# Tuning a nanobody against an archaeal PqqD family protein

Target, a PqqD family protein from Candidatus Altarchaeota: MICPKAKGINKKSTGFKPVLVNDNEKAFIVDPKVFIVWSLCNGKNTIDDIRHKLEHKLGLGKKERIDVNILDVLSSLERIGLIEDQKLPAAT

Starting nanobody: QVQLQESGGGLVQPGGSLRLSCAASGTIFALDTMGWYRQAPGKERELVASIDFLNRTKYAESVEGRFTISRDNVKNTLYLQMNSLKPEDTAMYYCRDETNGSWGQGTQVTVSS

Computed backbone of the complex, before any changes:
């Protein structure tokens, strides 16, 4: 997984929890921080780009490094059809 | 149809330890915020500990330093390590998927001599 790209749509929620719907019309309630990760999957950000941007958005300092579980998050999103892997960044 | 199954409860003497487990299915466990709650007889259900998908944890003041929440995303299992148990820790303990709002059926912990 090099530059993940988000799939599906954000269904406007009436509560605090975002809802993402994949291309098979299956809906998933997701943690707001998972929604941030999904939103960062633009086909151009690498995994390291996503990690650093998430750390910045969450206000994590040098001692609160996000560990290897970002790959687990991305793999889980891919499994449920909410991202797709792009081996190379999208051209132009 | 999140399903949560707790285990590991039982009878233990004061000062003892127990480890609770919660097996999750019907959800993508690695994406969820998970929590342990407890309810003692005659009391309201209270949060004991929570852990988010980034492994950031929160604890009730009454258990901080004695209990440790953890998760295993490979096994889809949530844990609560309970050390230095006291009679006031006696309660039904519940696993909750905070993201989906789902509850397990509970496991009894009894701390008694």
């Amino acid at each position: 997984m090099i530059c993940p790209k988000a799939k599906g749509i954000n269904k406007k929620s009436t509560g605090f929890k975002p809802v993402l719907v994949n291309d098979n019309e299956k809906a998933f309630i997701v943690d707001p921080k998972v929604f941030i990760v999904w939103s960062l999957c633009n086909g151009k950000n690498t995994i390291d780009d996503i990690r650093h941007k998430l750390e910045h958005k969450l206000g994590l300092g040098k001692k609160e490094r996000i560990d290897v579980n970002i790959l687990d998050v991305l793999s889980s999103l891919e499994r449920i059809g909410l991202i797709e892997d792009q081996k190379l960044p999208a051209a132009t | 149809q999140v399903q949560l199954q707790e285990s590991g409860g039982g009878l233990v003497q004061p000062g003892g330890s127990l480890r609770l487990s919660c097996a999750a299915s019907g959800t993508i466990f690695a994406l969820d915020t998970m929590g342990w709650y407890r309810q003692a007889p005659g009391k309201e259900r209270e949060l004991v500990a929570s852990i988010d998908f980034l492994n950031r944890t929160k604890y009730a003041e009454s258990v901080e330093g004695r209990f440790t929440i953890s998760r295993d995303n490979v096994k889809n299992t949530l844990y609560l390590q309970m050390n230095s148990l006291k009679p006031e820790d006696t309660a039904m303990y519940y696993c909750r998927d905070e993201t989906n709002g789902s509850w397990g059926q509970g496991t009894q912990v009894t701390v008694s001599s």

The site lay mostly on target helices, where hydrophobic V34, V73, L77 and I80 sat among charged and polar residues such as K33, D72, S76 and R79. The nanobody, numbered sequentially along its chain, met it with all three CDR loops. CDR1 covered the hydrophobic patch, CDR2 lay around target K33, and CDR3 reached target K17, I29 and V30.

All structures and binding effects here were computed, not measured.

## 1. F29->L/D32->I/N55->P

Binder F29 and D32 in CDR1 had no steady contacts, while N55 in CDR2 grazed target D67 and N69. Together, the substitutions were predicted to be advantageous, and the variant became the working design.

The new side chains touched little, but binder L31 gained a backbone-to-backbone hydrogen bond with target D31, and F53 packed against target L54. The loops may have settled differently, though no single substitution could be credited.

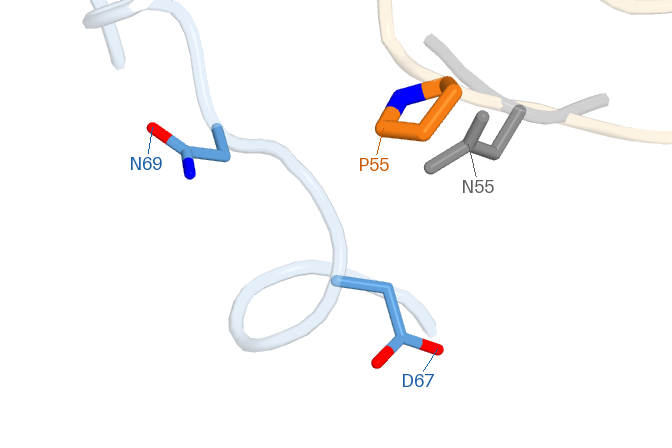
N55->P near target D67 and N69, with the old side chain gray, the new one orange and target residues blue. In every panel, a dashed line is a polar contact in that particular model; the description keeps to bonds found in a majority of the models.

## 2. T99->R

In CDR3, T99 rested against target V30. Arginine was predicted to be damaging, leaving no reliable binding pose. A long, charged side chain may fit poorly against a hydrophobic residue with target K17 nearby.

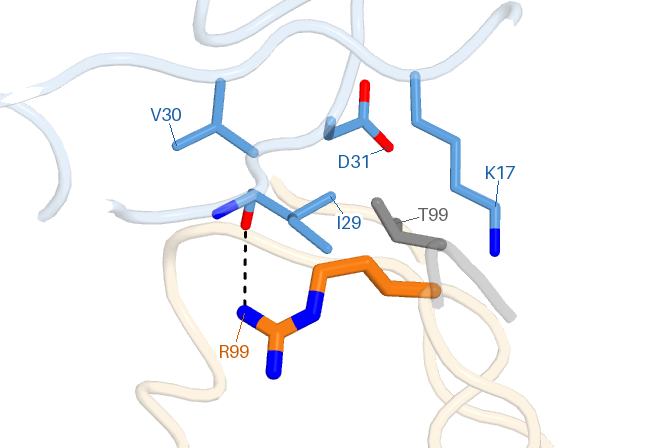
T99->R beside target K17, I29, V30 and D31.

## 3. I28->D/T33->G/P55->N

Binder I28 packed against target F28 and I80, T33 hydrogen-bonded to target D31, and P55 had no steady partner. The combination was predicted to be damaging, and the model could not place the nanobody with confidence. Glycine and the loss of proline could have loosened two loops at once, but the cause was not isolated.

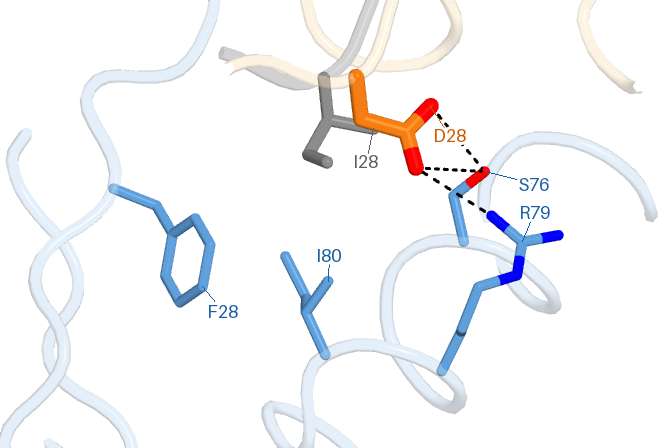
I28->D among target F28, S76, R79 and I80.

## 4. I28->W/T33->S/N100->M

This variant again changed I28 and T33, along with N100, which touched target I29 and formed a backbone hydrogen bond with target K17. It was predicted to be damaging, with no trustworthy pose. Three contact residues changed together, so any could have been responsible.

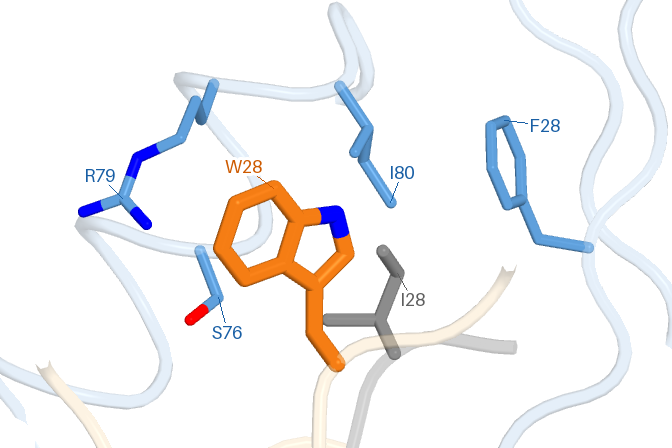
I28->W near target F28, R79 and I80.

## 5. L54->W

Binder L54 in CDR2 leaned on target V68, and its backbone bonded to that of target N69. The prediction for tryptophan was damaging.

The ring reached target K33, L54, L58, L60 and I66, and a hydrogen bond to N69 remained. Those contacts did not explain the result, though accommodating so much bulk may have strained the loop.

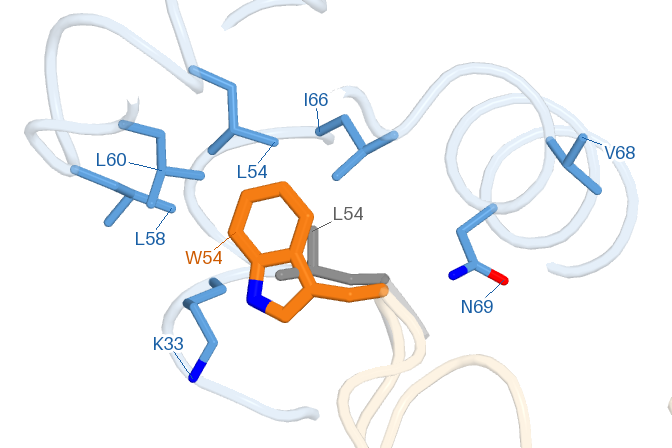
Binder L54->W with target K33, L58, L60, I66, V68 and N69.

## 6. P55->N

Here P55, which had no steady contact, reverted to asparagine on its own. That was predicted to be damaging.

Asparagine only brushed target N69. Some contacts of the starting design returned, but binder L54 lost target V68 and its backbone pairing with N69, and F53 lost target L54. Proline restricts the backbone, so it probably helped by positioning its neighbors.

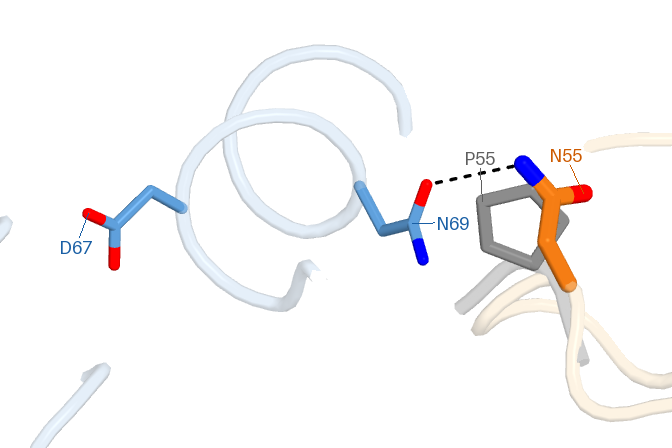
P55->N near target D67 and N69.

## 7. L31->G/D52->E/G101->A

Binder L31 nestled among target V30, V34, V73, S76 and L77. D52 lightly touched target K33, and G101 had no steady contact. The set was predicted to be damaging, and no dependable pose emerged. Stripping a side chain from the hydrophobic patch was a plausible cause, although the other substitutions may have contributed.

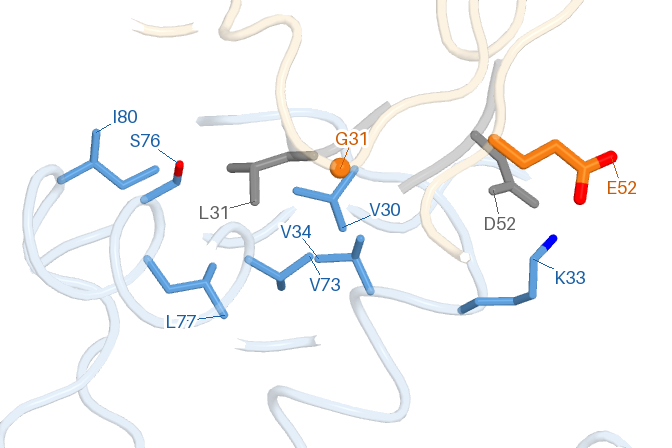
L31->G and D52->E laid onto the earlier design's pose, with target K33, V34, V73 and L77.

## 8. L54->S

Binder L54, still against target V68 and N69, became a small serine. This was predicted to be tolerated, and the working design kept leucine.

Serine preserved both the V68 contact and the backbone pairing with N69, suggesting that the main chain mattered more here than a large hydrophobic group. Binder T33 lost its hydrogen bond to target D31 at no evident net cost.

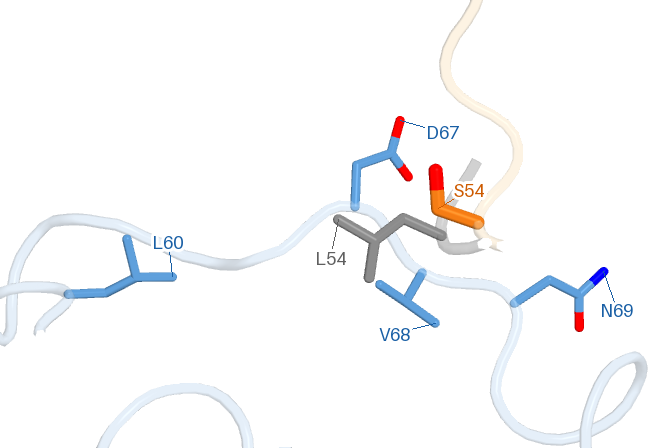
Binder L54->S beside target L60, V68 and N69.

## 9. D52->N

Binder D52 made only glancing contact with target K33. Its neutral counterpart, asparagine, was predicted to be damaging and gave no convincing pose. The two are nearly the same shape, which suggested that negative charge near the lysine mattered even without close contact.

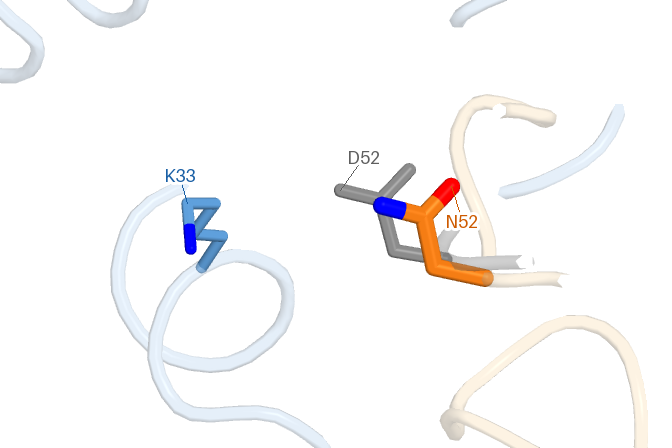
D52->N opposite target K33.

## 10. A30->I

In CDR1, A30 skimmed target V34, D72, V73 and S76. Isoleucine was predicted to be advantageous and joined the working design.

It packed against target D72 and V73, apparently filling space that alanine had left open. Binder I28 lost target F28, but D52 formed a salt bridge with target K33, and binder L54 settled against K33 and I66.

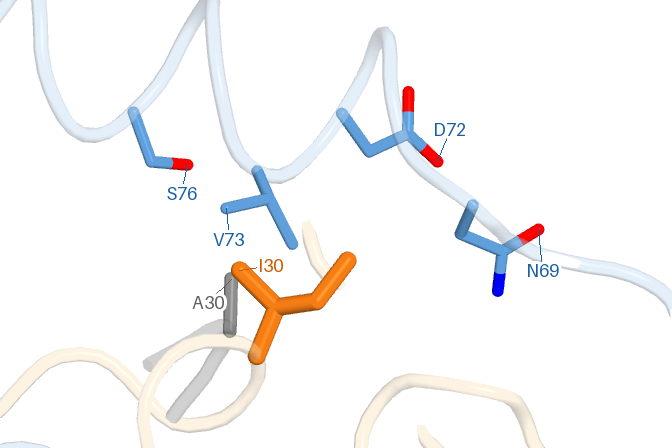
A30->I against target N69, D72, V73 and S76.

## 11. I30->S/L31->W/R56->K

Binder I30 and L31 both packed against target V73 and its surroundings, while R56 grazed target L60 and I66. Changing all three was predicted to be severely damaging, with no credible pose. Serine may have left a gap while tryptophan crowded the patch, but their effects could not be separated.

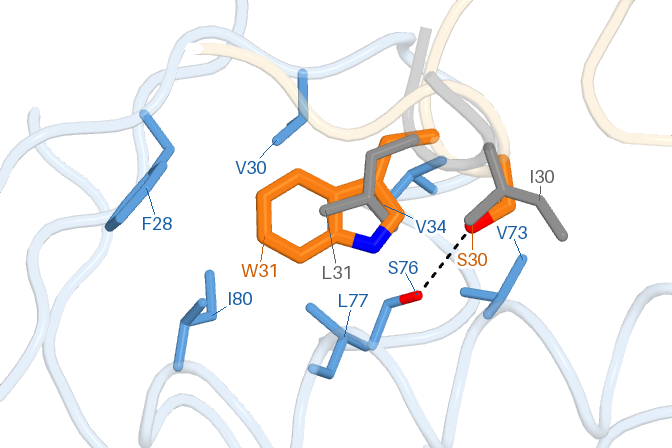
L31->W and I30->S over target V34, V73, S76 and L77.

## 12. G101->D

Binder G101 in CDR3 had no lasting contact with the target. Aspartate was predicted to be tolerated but was not carried forward. It only brushed target K17, probably too loosely for the opposite charges to help.

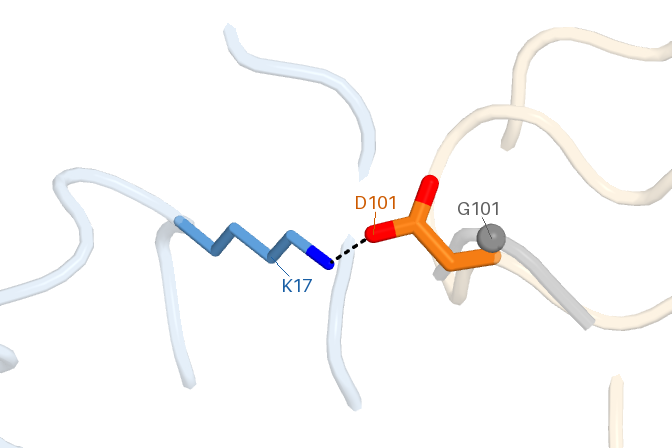
G101->D near target K17.

## 13. I28->D

Binder I28 now packed only against target I80. On its own, aspartate was predicted to be advantageous, giving a new working design.

It hydrogen-bonded to target S76 and formed a salt bridge with target R79, apparently exploiting the polar rim of the patch. The same substitution had been part of variant 3, where its companions or the earlier background may have masked its value.

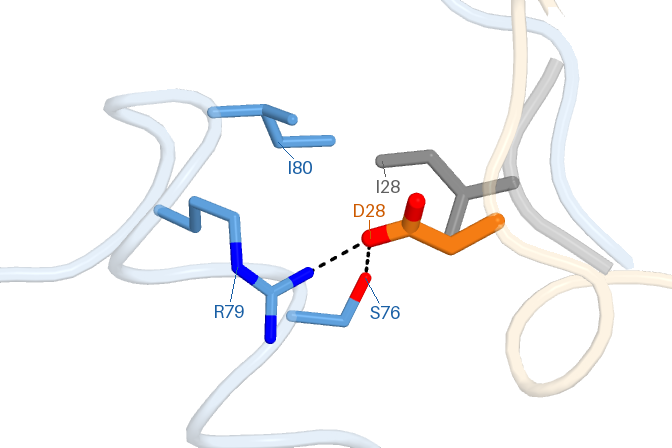
I28->D with target S76, R79 and I80.

## 14. I32->T/T33->G/P55->D

Binder I32 lightly touched target I29 and D31, T33 hydrogen-bonded to D31, and P55 grazed target R65 and N69. The trio was predicted to be severely damaging.

D55 made a salt bridge with target R65, but the T33 bond vanished, F53 lost its packing on target N69, and binder R56 came close to the like-charged target K33. Looser loops may have outweighed the new charge pair.

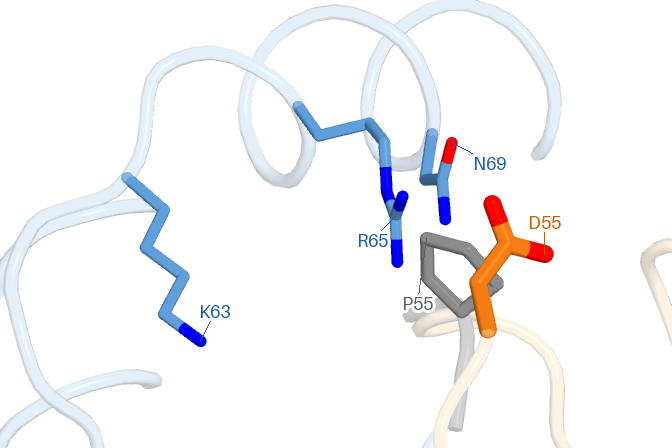
P55->D near target K63, R65 and N69.

## 15. L54->E

By now binder L54 packed against target K33, L60 and I66, with a backbone hydrogen bond to target N69. Glutamate was predicted to be damaging.

It formed a salt bridge with K33 but lost L60 and the N69 bond, and binder D52 stopped packing against the lysine. A second acid may have competed with D52, while giving up an N69 bond that even serine had kept.

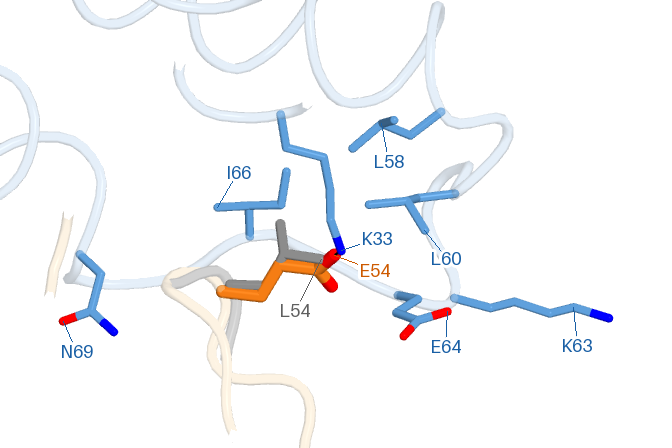
Binder L54->E among target K33, L60, I66 and N69.

## 16. L31->E

Binder L31 lay against target V73, S76 and L77, its backbone paired with target D31. Glutamate alone was predicted to be severely damaging, and the pose became unreliable. Burying a charge against hydrophobic residues is costly, and this was the clearest sign that the position needed a nonpolar side chain.

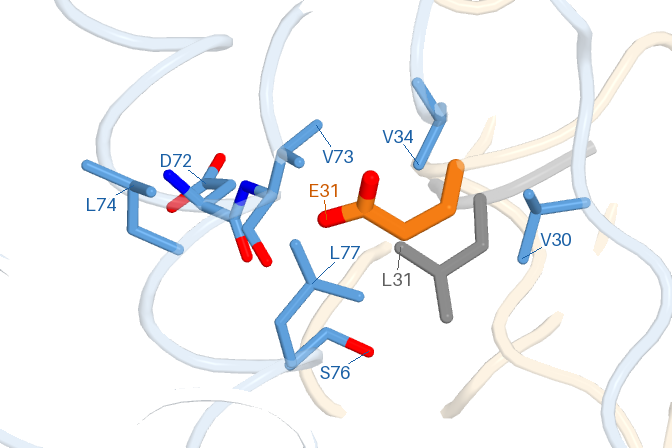
L31->E laid onto the earlier design's pose, with target V34, V73, S76 and L77.

## 17. D28->Y/M34->V/R56->N

Binder D28 bonded to target S76 and R79, M34 had no steady contact, and R56 skimmed target L60. This combination was predicted to be advantageous and became the working design.

Tyrosine traded the polar bonds for packing across target S76, R79 and I80. N56 hydrogen-bonded to target K63, while binder V34 made no steady contact. Broader packing and one less positive charge near the target's lysines could both have helped, but neither was tested alone.

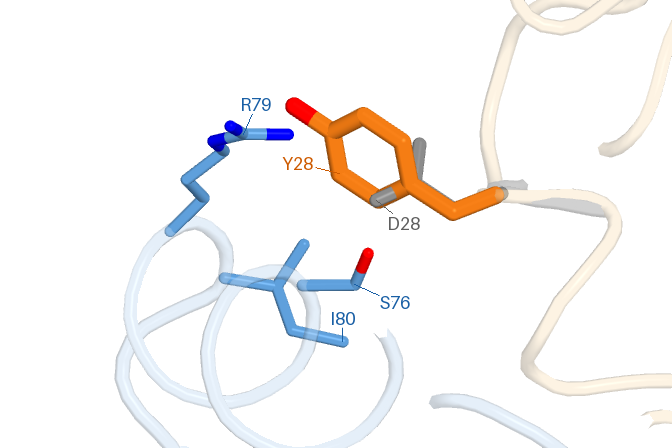
D28->Y alongside target S76, R79 and I80.

## 18. Y28->D/L31->M/P55->T

Binder Y28 covered target S76, R79 and I80, L31 sat on target V73, S76 and L77, and P55 had a backbone hydrogen bond to target K63. Replacing them was predicted to be severely damaging, and no reliable pose was found. Aspartate had served at position 28 before, so suspicion fell more on the loss of leucine and proline.

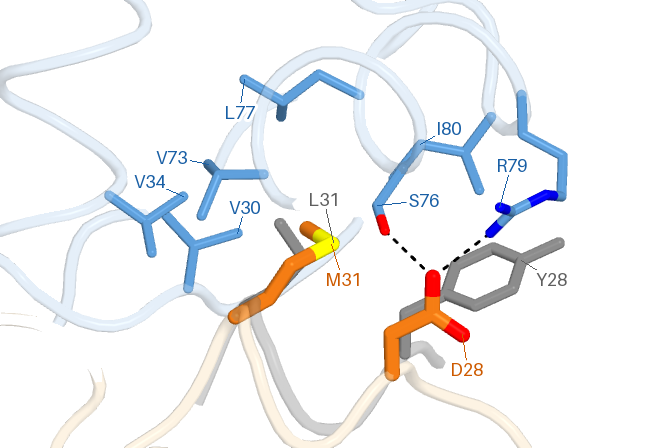
L31->M and Y28->D near target V73, L77, R79 and I80.

## What this target wants

The best design was variant 17, predicted to bind far better than the start, with a confidently modelled interface. It carried I28->Y/F29->L/A30->I/D32->I/M34->V/N55->P/R56->N.

Final nanobody: QVQLQESGGGLVQPGGSLRLSCAASGTYLILITVGWYRQAPGKERELVASIDFLPNTKYAESVEGRFTISRDNVKNTLYLQMNSLKPEDTAMYYCRDETNGSWGQGTQVTVSS

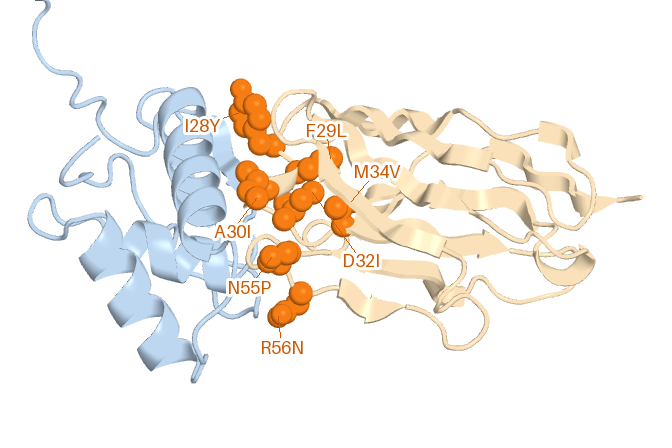
The final complex, with the target pale blue, the binder pale orange and side chains that differ from the start as orange spheres.

In CDR1, the predictions favored isoleucine at 30 and leucine at 31, covering the patch around target V73. Position 28, on the rim by target S76 and R79, could use either aspartate's polar bonds or tyrosine's packing.

In CDR2, they favored aspartate at 52 facing target K33, proline at 55, and a modest, uncharged residue at 54 that kept its bond to target N69. Binder F53, never varied, packed against target K33, V34, V37, L54 and V73. N56 added a bond to target K63, and in CDR3, T99 and N100 rested on target I29.

The predictions argued against glutamate at 31 or 54, tryptophan at 54, arginine at 99, and neutralizing D52. Extra contacts or a new salt bridge were not enough when a variant gave up interactions that already held the loops in place.